# A nanobody at the surface of a BLUF domain

Our target is a BLUF domain-containing protein from Jiella: MRHISYTSMANELTQDEFSGILAHARQANEERQICGAIAFDGRMITQILQGPATEVDELYLRIQSDRRHTGVVLQSRADIDASQFEGFGLTRMTPSDLFMIAMTIEERYGAGDSSAVPLFGRVS

Our starting binder is this nanobody: QVQLVESGGGLVQPGGSLRLSCVDSRSNVIPLSRNWYRQAPGKERELVAALDLLNRATYADSVKGRFTISRDNAKNTVYLQMRDLKPEDTAVYYCNLRLGSYEDNDPWGQGTQVTVSS

Both chains are numbered sequentially, with no antibody scheme. Every structure and binding outcome here is a computational estimate, and none has been measured.

Let's look at the site. The binder's CDR1 lies along the target's Gly89 to Met93, where Ile30 pairs its backbone with target Leu90. CDR2 rests against target Phe85 and the helical face from Ile101 to Tyr109, while CDR3 reaches target Arg92 and Asp97. A script picks mutations in the binder, and we compare each mutant with the best design so far, the template.

## The loops facing Arg92 and Phe85

We begin in CDR3 with Arg98→Ser/Gly100→Tyr. Arg98 has no stable partner, and Gly100 only grazes target Arg92 and Met93. The mutant underperforms in silico, with no reliable placement on the target. The old contacts say little about why, though replacing a glycine may restrict the loop's shape.

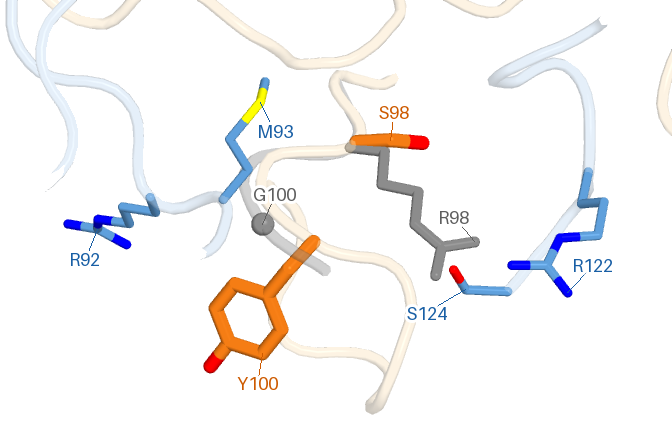
Arg98→Ser/Gly100→Tyr, laid onto the template's pose near target Arg92 and Met93, with old side chains gray, new ones orange and target residues blue, as in all close-ups. Only one of the repeated predictions is pictured each time, with dashes for its possible hydrogen bonds; the text counts only contacts that most of the models share.

Next door, Leu99→Phe changes a side chain that rests on target Arg92. The predicted effect is negative, and the binding geometry becomes uncertain. Both residues are hydrophobic, so the likely problem is the ring's size or shape.

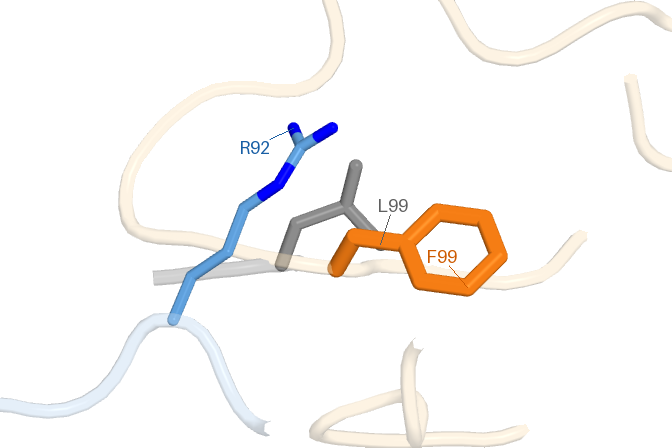
Leu99→Phe beside target Arg92.

In CDR2 we have Leu53→Arg/Arg56→His. Leu53 lies against target Phe85, and Arg56 leans on target Arg108 despite their like charges. This pair comes out behind in the prediction and finds no convincing pose. A charge beside Phe85 may be costly, but we cannot separate the two mutations.

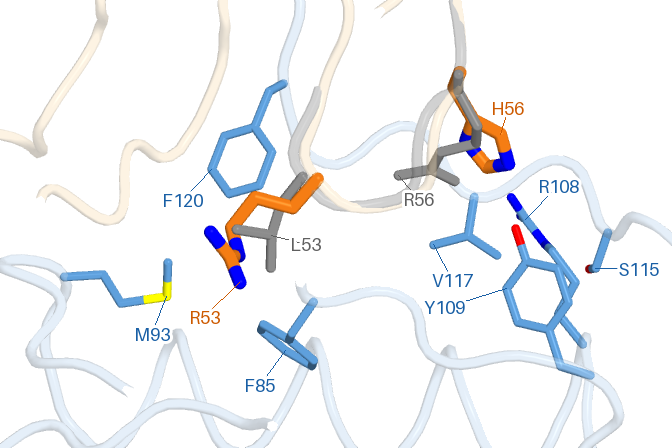
Leu53→Arg/Arg56→His, laid onto the template's pose near target Phe85 and Arg108.

Val29→Gln/Glu103→Trp approaches target Arg92 from two loops: Val29 packs against it, and Glu103 brushes it. The combination is computed to be unfavorable, without a dependable model of the complex. Losing either a nonpolar contact or an acid near that arginine could be responsible.

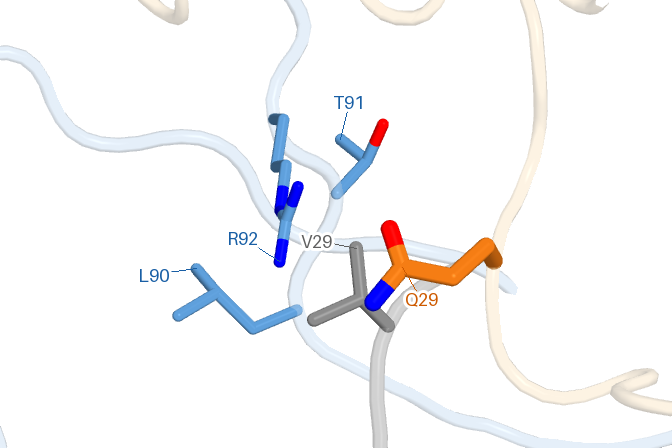
Val29→Gln near target Leu90, Thr91 and Arg92.

Now take Asp52→Ile/Tyr102→His. Asp52 has no consistent target contact here, and Tyr102 just reaches target Thr94. The mutant is predicted to be harmful, and its position on the target is unresolved. Such sparse contacts don't explain the loss, and we keep the starting design.

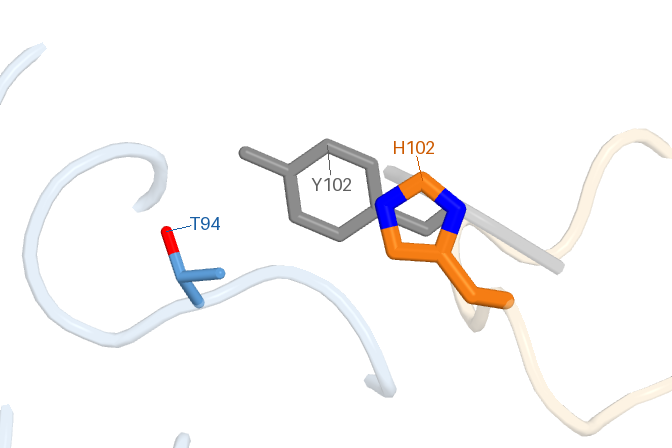
Tyr102→His, laid onto the template's pose near target Thr94.

Asp106→Asn removes a charge from a CDR3 residue with no regular partner on the target. It outperforms the template in silico and is carried forward. Asn106 has no partner either. Elsewhere, binder Asn28 gains a backbone hydrogen bond with target Arg26, Leu54 loses its bond to target Tyr109, and Arg56 stops packing against target Arg108. Any benefit appears indirect, perhaps through loop shape or overall charge.

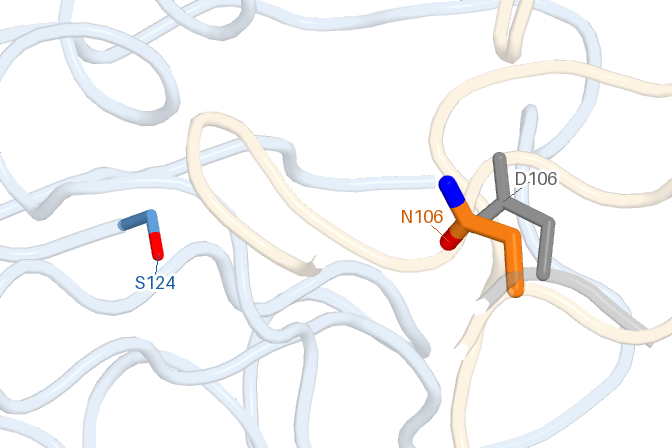
Asp106→Asn near target Ser124.

Then comes Leu53→Phe/Glu103→Tyr. Leu53 still sits on target Phe85, and in this template Glu103 forms a salt bridge with target Arg92. The predicted effect is negative, with no trustworthy pose. Tyrosine cannot supply the bridge's charge, and phenylalanine may crowd the space that leucine fills.

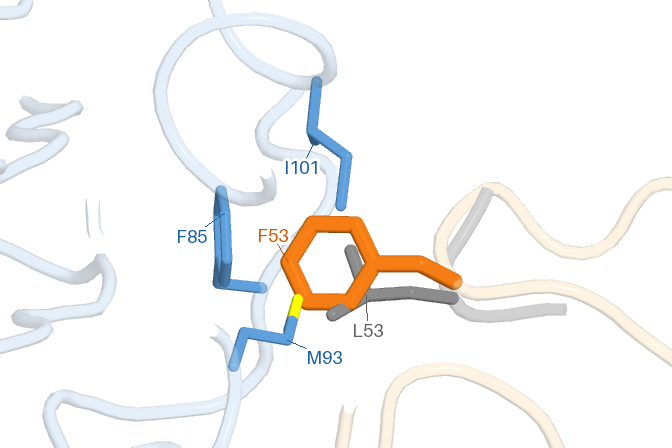
Leu53→Phe among target Phe85, Met93 and Ile101.

## CDR2 near Arg108 and CDR1 along Leu90

Consider Arg56→Ala/Asp104→Pro. Arg56 holds its positive charge close to target Arg108, while Asp104 has no lasting contact. The mutant comes out ahead in the prediction and becomes the template. The pose shifts, leaving Ala56 lightly touching target Arg108 and Ala116 to Pro118. Binder Leu53 reaches target Ile101 and Ser101 gains a backbone hydrogen bond with target Asp97, while the bonds from Asn28 to target Arg26 and Ile30 to target Thr91 disappear. Relief of repulsion is plausible, though Pro104, still away from the target, could contribute by stiffening CDR3.

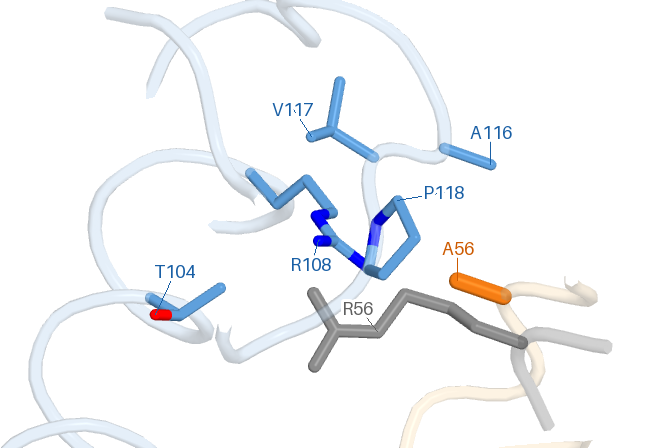
Arg56→Ala near target Arg108, Ala116, Val117 and Pro118.

In CDR1, Asn28→Met replaces a residue that skims target Arg26 and Leu90. It is predicted to be harmless, with no real gain, so the template stays. Met28 makes a backbone hydrogen bond with target Arg26, and Ile30 picks up packing on target Thr91. Apparently these additions count for little.

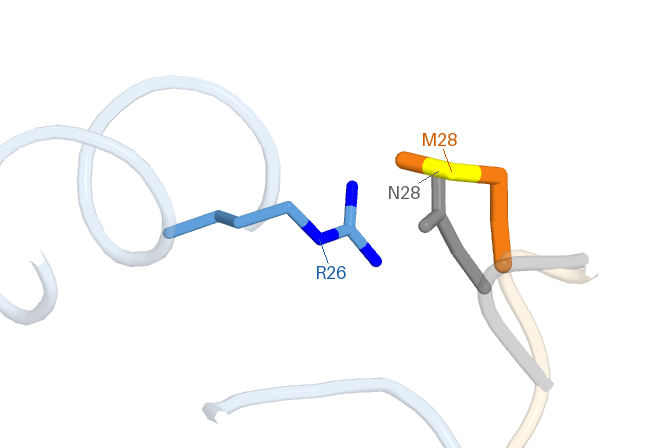
Asn28→Met beside target Arg26.

Asn28→Met/Val29→Tyr repeats that mutation and also changes Val29, which now rests on target Thr91. This pair is computed to be favorable, and we keep both mutations. Tyr29 spreads across target Leu90, Thr91 and Arg92, Met28 only grazes Leu90, and binder Arg98 gains packing on target Phe120. Since Met28 alone makes no difference, the tyrosine probably drives the gain by covering more of this stretch.

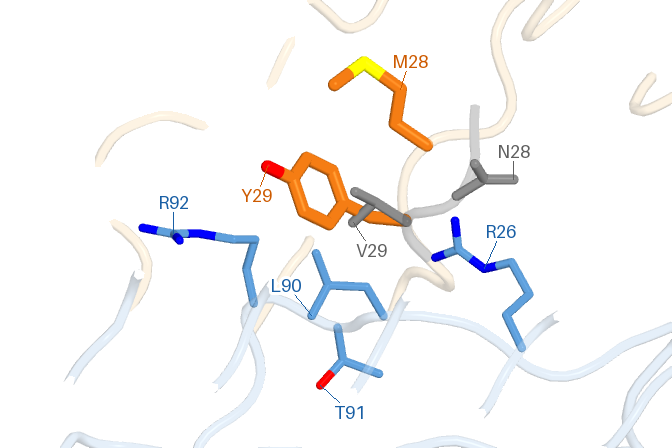
Asn28→Met/Val29→Tyr near target Arg26, Leu90, Thr91 and Arg92.

One step along is Ile30→Trp/Pro31→Leu. Besides its backbone pairing, Ile30 nestles against target Ala37, Phe85 and Gly89; Pro31 has only slight contact with target Met93. The mutant falls far behind in the prediction, and no credible pose emerges. Tryptophan may not fit, or the loop may need its proline.

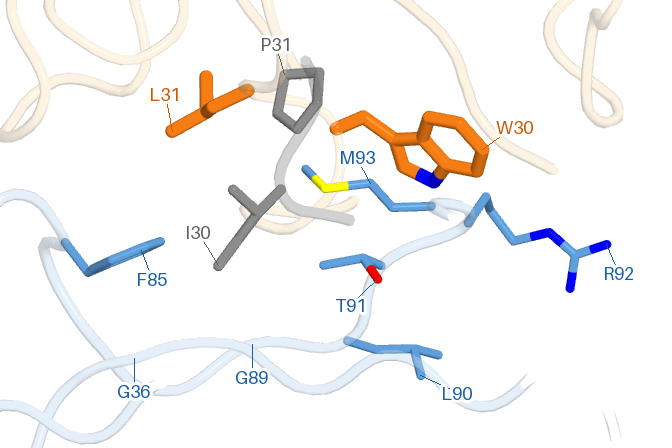
Ile30→Trp/Pro31→Leu, laid onto the template's pose near target Phe85 and Gly89 to Met93.

Ile30→Met/Asp52→Thr alters the same isoleucine along with Asp52, which now hydrogen-bonds to the backbone of target Leu119 and packs against Leu119 and Phe120. The predicted effect is strongly negative, again without a well-defined complex. Methionine lacks isoleucine's branched shape, and threonine may not reproduce the aspartate's bond; either could matter.

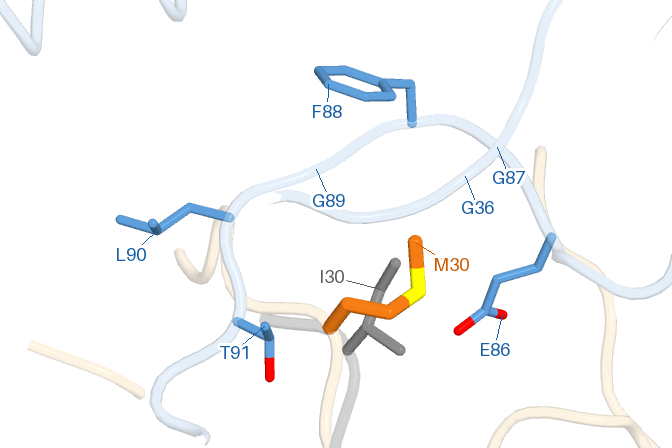
Ile30→Met near target Gly36, Gly89 and Leu90.

Tyr29→Phe/Glu103→Asp trims the hydroxyl from the ring covering target Leu90 to Arg92 and shortens the acid paired with Arg92. It underperforms in silico. Asp103 keeps the salt bridge, but Phe29 no longer packs on target Thr91, and Ser101 loses its backbone bond with target Asp97. The hydroxyl, the acid's reach, or both seem useful.

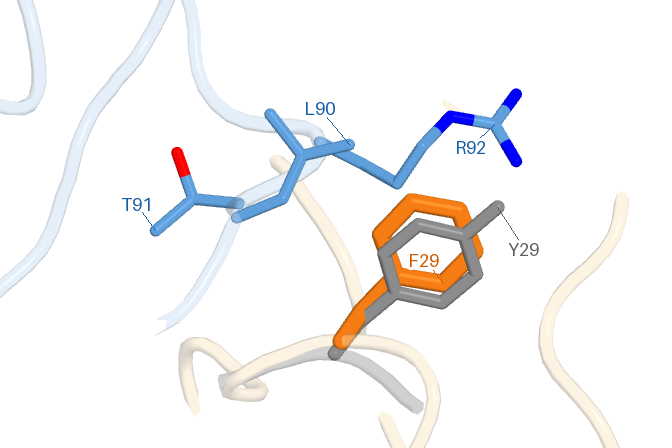
Tyr29→Phe against target Leu90, Thr91 and Arg92.

## Around Phe120 and its neighbors at the interface

With Tyr59→Pro/Arg98→Phe, we change a CDR2 residue lacking a steady partner and the arginine lying on target Phe120. This is predicted to be very harmful. Neither new residue holds a target contact. Binder Met28 and Leu99 gain backbone pairing with target Leu90 and Arg92, respectively, but Tyr29 leaves target Thr91, Thr58 leaves target Pro118, and Ser101 loses its backbone bond with target Asp97. Proline may distort the CDR2 backbone, and the lost Phe120 contact may add to the cost.

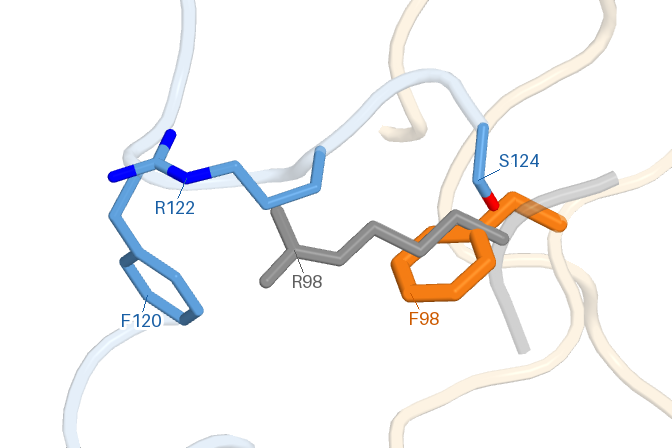
Arg98→Phe near target Phe120, Arg122 and Ser124.

Glu103→Leu, on its own, changes the salt-bridge partner of target Arg92. It is computed to be highly unfavorable. Leu103 still packs against that arginine, and Thr58 reaches target Val123, but Arg98 comes off target Phe120. This is our clearest suggestion that nonpolar contact cannot replace the charge at position 103.

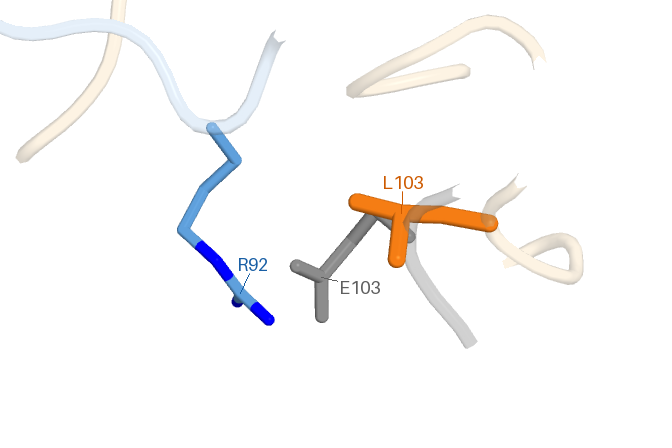
Glu103→Leu beside target Arg92.

Next is Ser33→Asp/Asp52→Asn. Both original residues touch target Phe120, and Asp52 also bonds to the backbone of target Leu119. The mutant underperforms badly in silico. It binds in a different modelled pose, with Asp33 forming a salt bridge to target Arg108 and Asn52 just brushing target Tyr109. The new bridge apparently cannot repay the loss of the original arrangement.

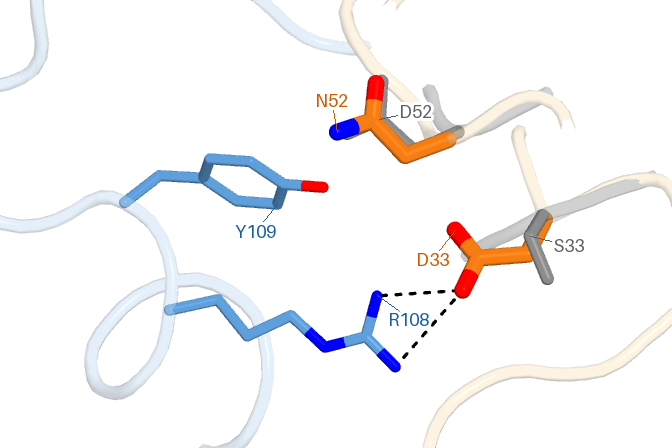
Ser33→Asp/Asp52→Asn near target Arg108 and Tyr109, with the old binder laid onto the new pose.

Ile30→Thr/Leu53→Asn puts polar groups at two positions that pack on target Phe85. It comes out well behind in the prediction. Thr30 keeps the backbone pairing and touches target Phe85, Thr91 and Met93, but no longer packs on Ala37 or Gly89. Asn53 retains only target Ile101, and binder Asp52 and Leu54 both let go of target Leu119. Poorer hydrophobic filling may loosen CDR2 more widely.

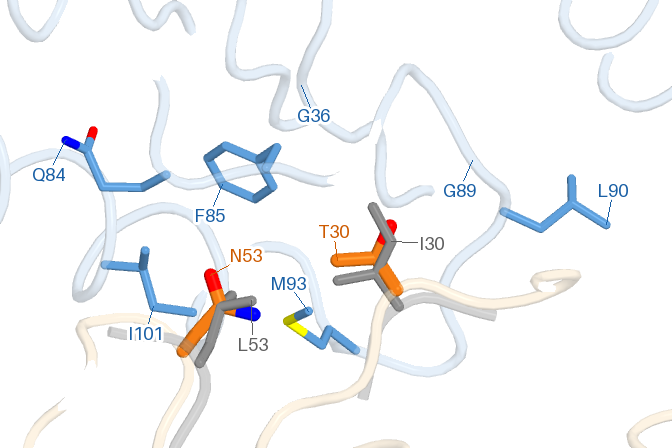
Ile30→Thr/Leu53→Asn near target Phe85, Gly89, Met93 and Ile101.

Ala56→Val/Arg98→Trp enlarges the residues resting on target Pro118 and Phe120, respectively. The predicted effect is negative. Val56 adds target Ala116, Trp98 stays on Phe120, and binder Ser101 and Tyr102 pair their backbones with target Arg92. However, Tyr29 loses target Thr91, and Ser101 loses its backbone bond with target Asp97. The extra bulk may nudge the loops into a poorer fit.

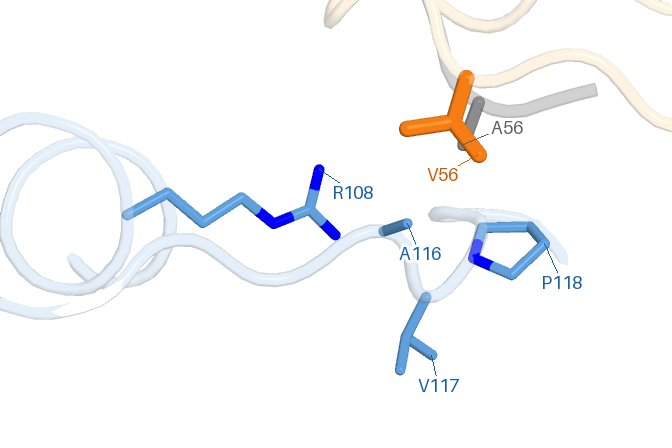
Ala56→Val near target Arg108, Ala116, Val117 and Pro118.

## What this target wants

Our best design carries Asn28→Met/Val29→Tyr/Arg56→Ala/Asp104→Pro/Asp106→Asn. It far outperforms the starting nanobody in silico, although confidence in its modelled interface is only moderate.

Here is its sequence: QVQLVESGGGLVQPGGSLRLSCVDSRSMYIPLSRNWYRQAPGKERELVAALDLLNAATYADSVKGRFTISRDNAKNTVYLQMRDLKPEDTAVYYCNLRLGSYEPNNPWGQGTQVTVSS

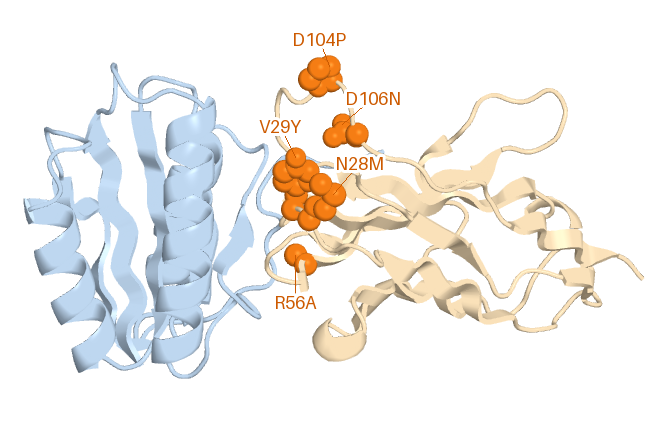
The final complex, with the target pale blue, the binder pale orange and side chains that differ from the start shown as orange spheres.

The predictions favor a hydrophobic center around target Phe85, filled by binder Ile30 and Leu53, with Ile30's backbone paired to target Leu90 and Leu54 resting on the neighboring helix. Around target Arg92, they favor tyrosine at binder position 29, leucine at 99 and glutamate at 103, with Ser101 bonding to target Asp97.

Along target Pro118 to Phe120, they favor a small, uncharged residue at binder position 56 and aspartate at 52, with Leu32, Ser33 and Arg98 gathered around Phe120. The uncharged residues at 104 and 106 may help indirectly, while position 28 seems tolerant.

They argue against removing the acid at 103, putting a phenyl ring at 99, placing a positive charge near target Arg108, or introducing bulkier or polar residues at 30 and 53. Those last two lessons, like the preferences at 52 and 98, rest on paired mutations and are less certain. Throughout, a new contact is a poor guide by itself, so always ask what the rest of the interface gives up for it.